# Mutating a minibinder against a DUF4332 domain-containing protein

The target is a DUF4332 domain-containing protein from Leptolyngbyaceae.

Target sequence: MYVSLSTKLDIVKLPKAYLVKSANHSVAQLPGLSQSQIEQLKAIGIVTTFDLLRQGNSVVQRQQLSKKLSTNIKHIHKWAALANLSRIPSVGCQYCGLLLHAGVSTPQQLATMSVQQLHPQLLRLQVQLFNRVDRAPDTAQVAAWIQQAQQILA

Starting binder sequence: DEELRELIRQIEALDRNLFAHMEKKRFSLRGSPFSGWLTPEEMEFIRRSGRILRRLLRKAKREGSLSPEERRRARRLYREIYRHIFGPE

Folding the sequences together gives this model.
């Protein structure tokens, strides 16, 4: 009786839903942080977005970060929201700022939206604010964001 | 001079949709497509950058030209505002 090696390889190579995992980034890649703020975060052991989410998960933790950094807690809330959105691989650090400023602050919120709800707001923001239609994500990219948010949360 | 015309259009879009709203006595993005997750420090940076860009815009409209240095400065500030708010292009 032969056991096919191709069956093992097929199973290992086949894409599965659990292959969509949270992405980790340098906090230096997040929008809206000054060089001084990046260095302050590094000095307290926050180098990656996972570090930031781990140390800033609760309100109490964010208050502690605000005190350690001598920074208004609004900065901590914003950075945590950006870090959380950047976990979605197709969003990353390139689109987390755009999503946040378009009114999407969490992967949970994103996962409940449709392309028809989100894409017009993104287009409006890019075209009206920056006159950059060439920078607006297309509907396929927006669909991928929503799908990956759903998969990460599942 | 297509480069200059595009630069003027880009600065005018920012002025209508961001800078003009930020000069109000009480900051409001009402009527702007922008949701307003801006910190006070980000708002001050954008205000300072906006004053420079408006000055360059007025010169470009008045004189019909900008020097290469002025064009580089305007493009850099435009990119810095974008990157500061949204992240890399």
């Amino acid at each position: 009786m032969y056991v096919s090696l191709s069956t093992k390889l097929d199973i290992v190579k086949l894409p599965k839903a659990y292959l969509v995992k949270s992405a980790n980034h340098s906090v230096a890649q997040l929008p809206g942080l000054s060089q001084s703020q990046i260095e302050q975060l590094k000095a307290i052991g926050i180098v990656t977005t996972f570090d930031l989410l781990r140390q800033g998960n609760s309100v109490v933790q964010r208050q502690q970060l605000s005190k350690k950094l001598s920074t208004n807690i609004k900065h901590i809330h914003k950075w945590a929201a950006l870090a959380n959105l950047s976990r979605i691989p197709s969003v990353g650090c390139q689109y987390c700022g755009l999503l946040l400023h378009a009114g999407v602050s969490t992967p949970q919120q994103l996962a409940t939206m449709s392309v028809q709800q989100l894409h017009p707001q993104l287009l409006r923001l890019q075209v009206q604010l920056f006159n950059r239609v060439d920078r607006a994500p297309d509907t396929a990219q927006v669909a991928a964001w929503i799908q990956q948010a759903q998969q990460i949360l599942a | 001079d297509e480069e200059l015309r595009e630069l003027i259009r880009q600065i005018e879009a920012l002025d209508r949709n961001l800078f003009a709203h930020m000069e109000k006595k009480r900051f409001s993005l009402r009527g702007s497509p922008f949701s307003g997750w801006l910190t006070p420090e980000e708002m001050e940076f954008i205000r300072r950058s906006g004053r420079i860009l408006r000055r360059l815009l007025r010169k470009a409209k008045r004189e019909g030209s900008l020097s290469p240095e002025e064009r580089r400065r305007a493009r850099r500030l435009y990119r810095e505002i974008y990157r500061h708010i949204f992240g890399p292009e």

All structures and outcomes here are computed, not measured, and real binding may differ.

## F86Y

The first variant adds a hydroxyl to F86, which sits in the binder's third helix and rests against the target's L98, H101, L125 and F130. Against the starting design, our initial baseline, it underperforms in silico.

The model cannot place this variant on the target with confidence, so its contacts are unknown. One plausible explanation is that this largely nonpolar site has neither room nor a partner for a hydroxyl. The baseline keeps F86.

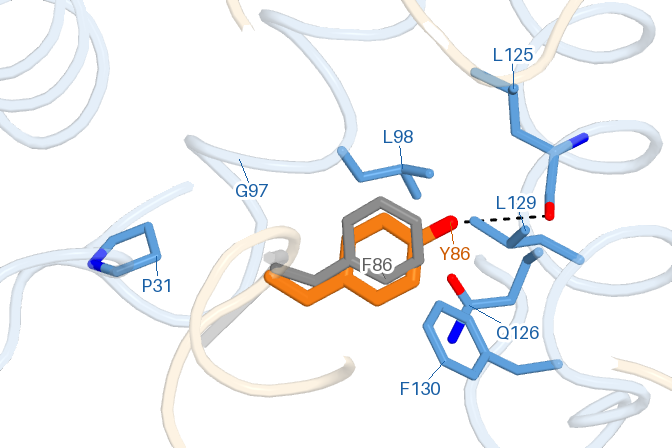
F86Y near the target's L98, L125 and F130, with the old side chain in gray, the new one in orange and target residues in blue. Throughout, dashed lines are the polar contacts of just the one model drawn; the discussion ignores those that don't recur across predictions.

## F34E

Binder loop residue F34 lies against the target's H101, L125 and L129. Replacing its ring with a charged glutamate leaves predicted binding about the same.

E34 makes no lasting contact, and the neighboring P33 and S35 lose some of theirs. Meanwhile, the binder's L29 and R30 reach the target's H101 and G103. These new contacts may offset the losses, which would make the loop fairly adaptable. F34 stays.

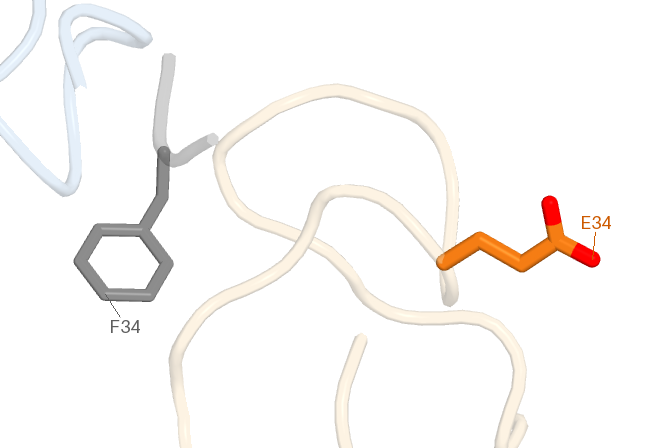
F34E, with the old binder superimposed on the new pose and no target residue near enough to be drawn.

## E6V

E6, in the binder's first helix, only grazes the target's N131. The predicted effect of changing it to valine is positive.

V6 has no persistent contact with the target, so the interface does not explain the gain. Removing a charge from its edge might help, but that is a guess. E6V joins the baseline.

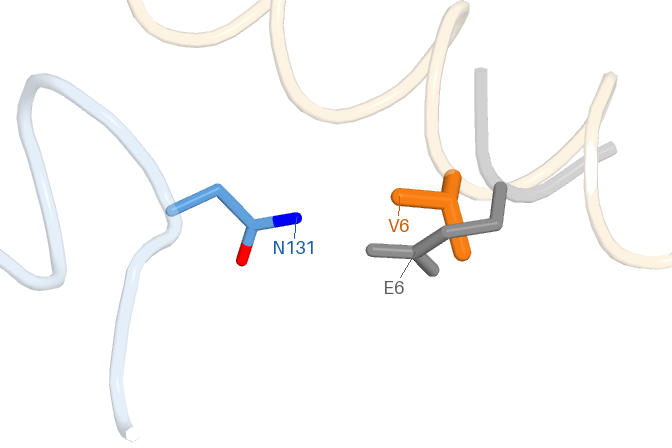
E6V beside the target's N131.

## W37L

The binder's loop residue W37 spreads over the target's K78, A81, L100 and S105, and its backbone forms a hydrogen bond with K78. With leucine here, predicted binding is much weaker.

The backbone bond survives, but the side-chain packing disappears, as does the hydrogen bond from the binder's S35 to the backbone of the target's L100. Leucine is hydrophobic too, yet it is probably too small to cover the same surface as the broad indole ring. The baseline retains W37.

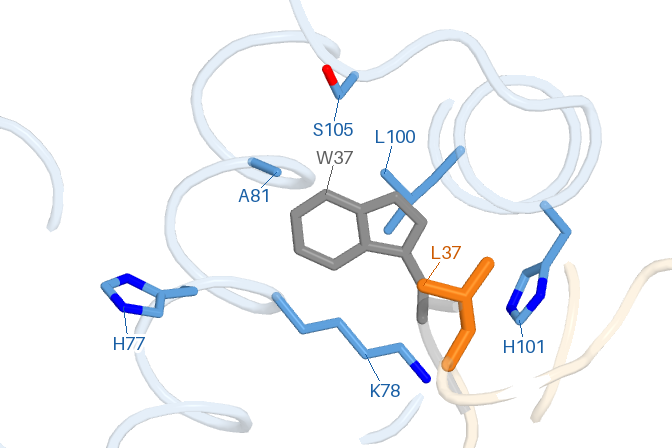
W37L among the target's H77, K78, A81, L100, H101 and S105.

## F86L

In the current baseline, the binder's F86 contacts the target's L98 and F130. Substituting leucine is predicted to stabilize the complex.

L86 keeps both partners. Elsewhere, the binder's N17 gains a hydrogen bond to the target's Q128, and the binder's Y82 shifts its packing from Q126 to R132 on the target. Together with the tyrosine result, this suggests that the site prefers a compact nonpolar side chain, which may let the surrounding residues settle. F86L is carried forward alongside E6V.

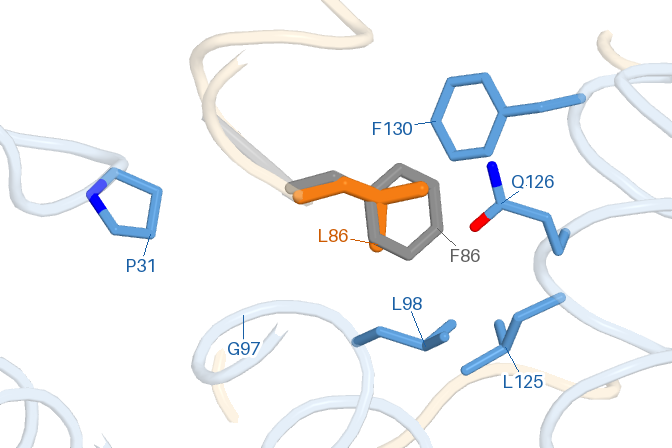
F86L with the target's L98, L125, Q126 and F130.

## A13E

A13, in the binder's first helix, lightly brushes the target's Q128, L129 and N131. The variant with glutamate here underperforms by a wide margin in silico.

E13 itself still makes little contact, but the binder's N17, one helical turn away, loses its hydrogen bonds to the target's Q128. A new bond from the backbone of binder P88 to target R135 evidently does not compensate. A longer, charged side chain may disturb the close approach of this helix. Alanine stays.

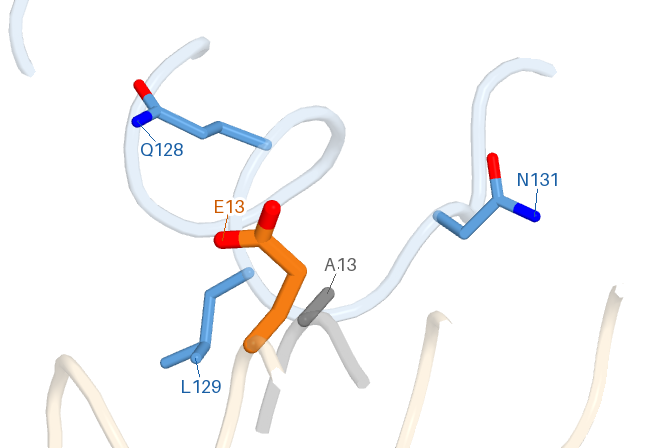
A13E facing the target's Q128, L129 and N131.

## Q10D

On the same binder helix, Q10 makes only glancing contact with the target's stretch from L129 to R132. The predicted effect of aspartate at this position is negative.

D10 forms a hydrogen bond with the target's N131, as does the backbone of the binder's R9, so the contacts alone do not account for the decline. Aspartate is a poor helix former and is costly to strip of water, and either drawback could outweigh the new bonds. Q10 is kept.

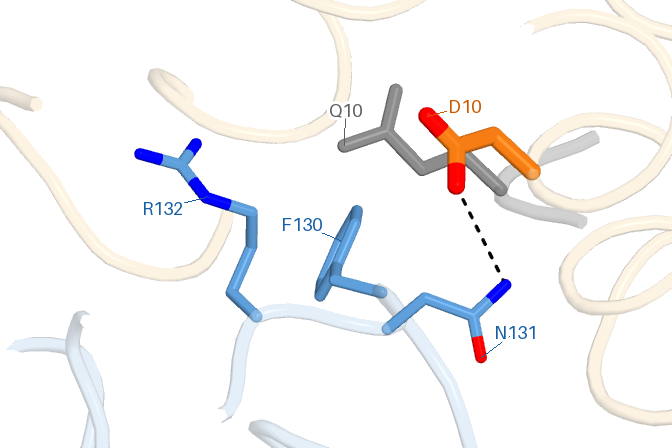
Q10D next to the target's F130, N131 and R132.

## I85M

I85, in the binder's third helix, touches both H101 and F130 of the target. Exchanging it for methionine is predicted to destabilize the complex.

M85 holds on to H101 but loses F130, which the binder's F34 now contacts. The branched, fairly rigid isoleucine probably fills the space between the target's rings better than a flexible, unbranched chain can. The baseline is unchanged.

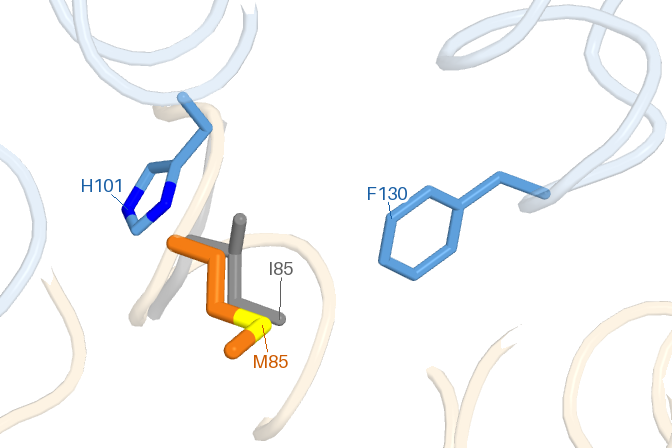
I85M with the target's H101 and F130.

## L18V

The binder's L18, in the first helix, is at the fringe of the target's L129. Shortening it to valine makes no clear difference in silico.

V18 packs against L129, and the binder's L14 gains a backbone hydrogen bond with that same target residue. The helix may sit a little closer, but the added contacts bring no predicted benefit, so L18 remains.

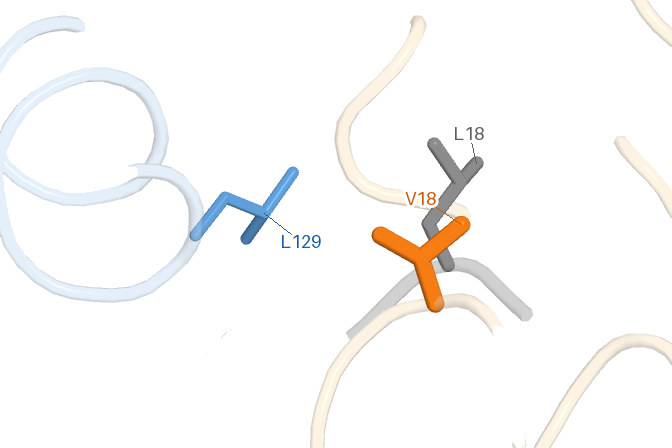
L18V near the target's L129.

## F34Y

The binder's F34 now rests on the target's L125 and L129. When it becomes tyrosine, the predicted effect is neutral.

Y34 touches only L125, while the binder's W37 and Y82 lose contact with the target's S105 and R132, respectively. As glutamate was also tolerated, position 34 seems less demanding than its hydrophobic neighbors on the target would suggest. The baseline keeps phenylalanine.

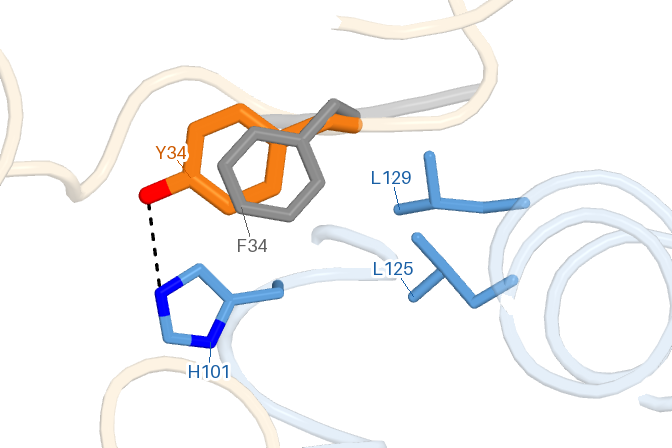
F34Y with the target's H101, L125 and L129.

## F45A

F45 belongs to the binder's second helix and has no stable contact with the target. Trimmed to alanine, the design outperforms the baseline in silico.

A45 does not engage the target either. The change appears at the target's H75, which loses a hydrogen bond from the binder's E41 and gains packing from its E42. Removing the bulky ring may let the second helix settle differently, an indirect effect that the contacts only hint at. The baseline becomes E6V/F45A/F86L.

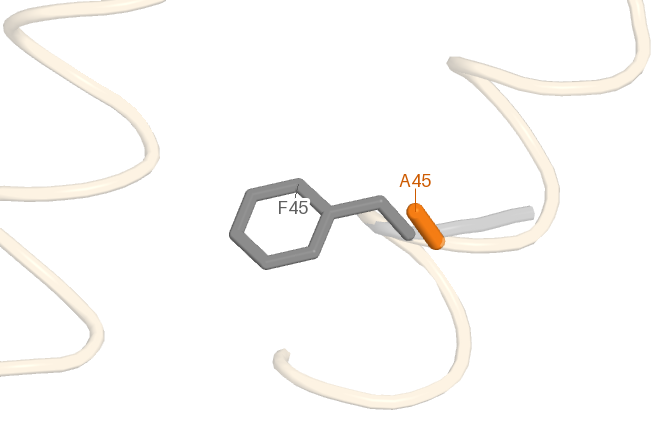
F45A, with no target residue close enough to be drawn.

## H84Q

In the binder's third helix, H84 leans on the target's G32, and their backbones share a hydrogen bond. Glutamine leaves predicted binding essentially unchanged.

Q84 gives up the packing but preserves the hydrogen bond. The useful interaction here probably belongs to the main chain, which the mutation leaves intact. H84 is retained.

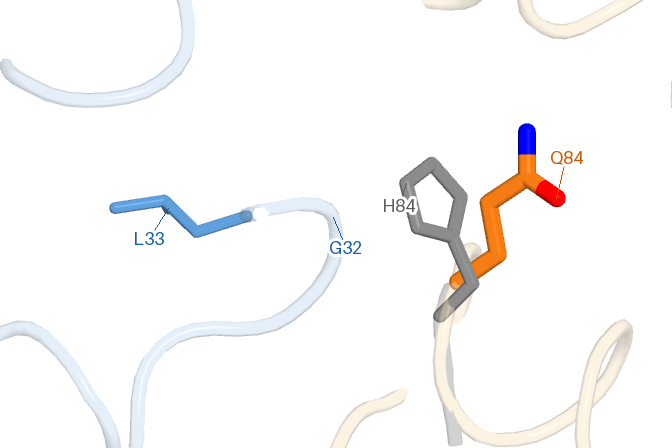
H84Q beside the target's G32 and L33.

## I81F

I81, also in the binder's third helix, sits against the target's F130. Enlarging it to phenylalanine is predicted to destabilize the complex severely.

F81 reaches both L129 and F130, and new hydrogen bonds appear elsewhere. However, the binder's L14, N17 and F34 lose their packing against the target's F130, L129 and L125, respectively. The ring probably acts as a wedge, gaining contact for itself while pushing its neighbors off the hydrophobic patch. Isoleucine stays.

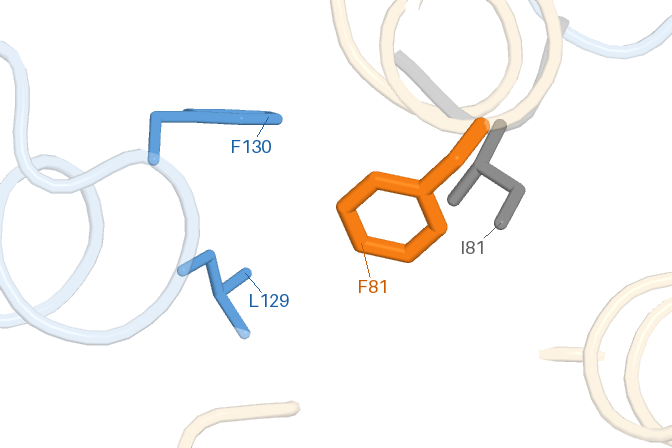
I81F against the target's L129 and F130.

## G87M

G87, in the loop just after the binder's third helix, barely reaches the target's P31 and C93. Methionine here has a strongly negative predicted effect.

M87 packs against the target's Q29, C93 and Q94. Yet the binder's H84 loses its hold on the target's G32, whose backbone now pairs with the binder's R83, and binder Y82 leaves target R132. The end of the helix seems to have been displaced. Glycine may suit this spot because it takes little room and permits backbone angles that other residues resist. G87 is kept.

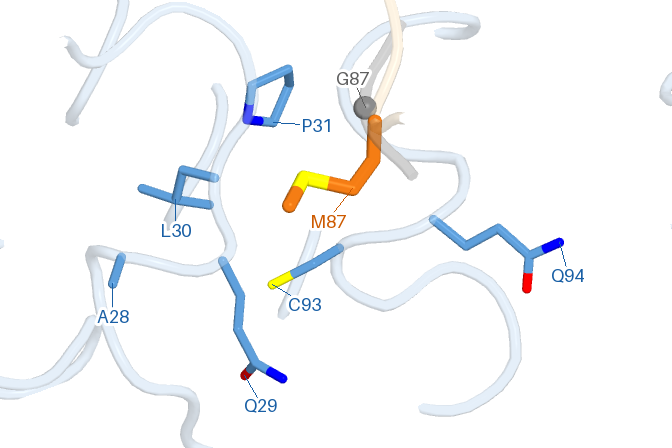
G87M with the target's Q29, P31, C93 and Q94.

## L86F

The binder's L86 contacts the target's L98 and F130, and this variant restores the original phenylalanine. Predicted binding is far weaker than for the baseline.

F86 has the same partners, but the binder's E42, Y82 and P88 lose their interactions with the target's H75, R132 and Q94, respectively. The larger ring likely disturbs the wider fit. Leucine is thus favored both with and without F45A, and it stays.

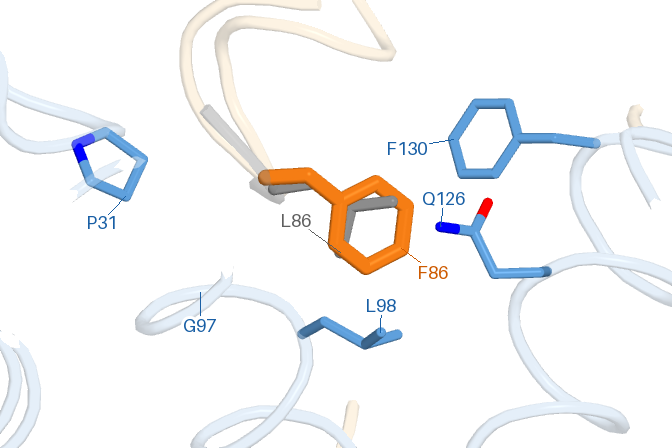
L86F near the target's P31, G97, L98, Q126 and F130.

## H84R

The binder's H84, which touches the target's G32 and bonds to it through the backbone, is changed to arginine. The variant performs on a par with the baseline in silico.

Like glutamine, arginine keeps the backbone bond and drops the packing. The backbone of binder P88 also loses its bond to target Q94, with no evident cost. This supports the idea that side-chain identity matters little at position 84. The mutation is not adopted.

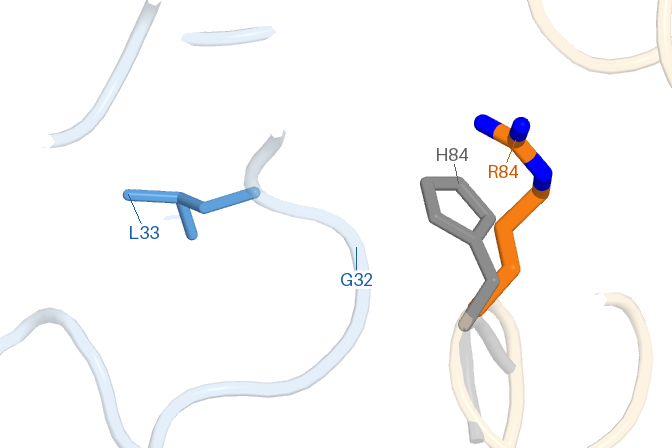
H84R beside the target's G32 and L33.

## T39V

Binder loop residue T39 rests on the target's H75. Valine, which has a similar shape but no hydroxyl, neither strengthens nor weakens predicted binding appreciably.

V39 contacts the target's N72 and K74 as well as H75. The hydroxyl appears dispensable, and the extra contact along this polar surface seems to add little. T39 remains.

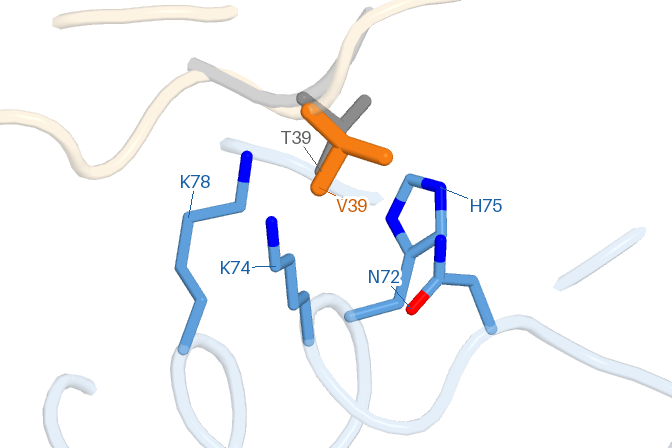
T39V with the target's N72, K74, H75 and K78.

## The best design

The best design is E6V/F45A/F86L. It far outperforms the starting binder in silico, and its interface is predicted with confidence.

Final binder sequence: DEELRVLIRQIEALDRNLFAHMEKKRFSLRGSPFSGWLTPEEMEAIRRSGRILRRLLRKAKREGSLSPEERRRARRLYREIYRHILGPE

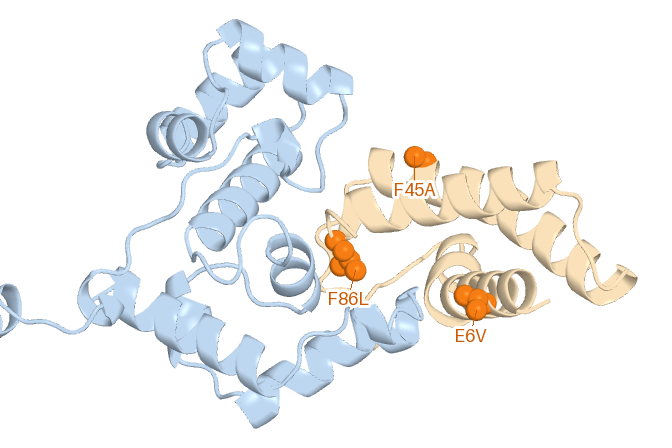
The whole final complex, with the target in pale blue, the binder in pale orange and the side chains that differ from the start as orange spheres.

## What this target wants from a binder

The predictions favor closely fitted nonpolar side chains around the target's L98, H101, L129 and F130. On the binder, that means isoleucine at 81 and 85 and leucine at 86, with L14, Y78 and Y82 also surrounding F130. A second anchor is the broad ring of binder W37, which covers the target's H77, K78 and L100.

Polar contacts frame this core. The binder's N17, S35 and Y78 bond to the target's backbone, Y82 bonds to target Q126, and the binder's E42 and E89 form salt bridges with the target's K78 and R132. These residues were not mutated, so their individual value is unknown.

The model also favors alanine at binder position 13, glutamine at 10 and glycine at 87. Valine at 6 and alanine at 45 help without steady target contact, while positions 18, 34, 39 and 84 tolerate the substitutions tried.

The predictions argue against aromatic rings at binder positions 81 and 86, methionine at 85 or 87, shrinking W37 to leucine, and acidic residues at 10 or 13. Above all, they favor preserving the fit of the whole interface, since a side chain that gains contacts can cost its neighbors theirs.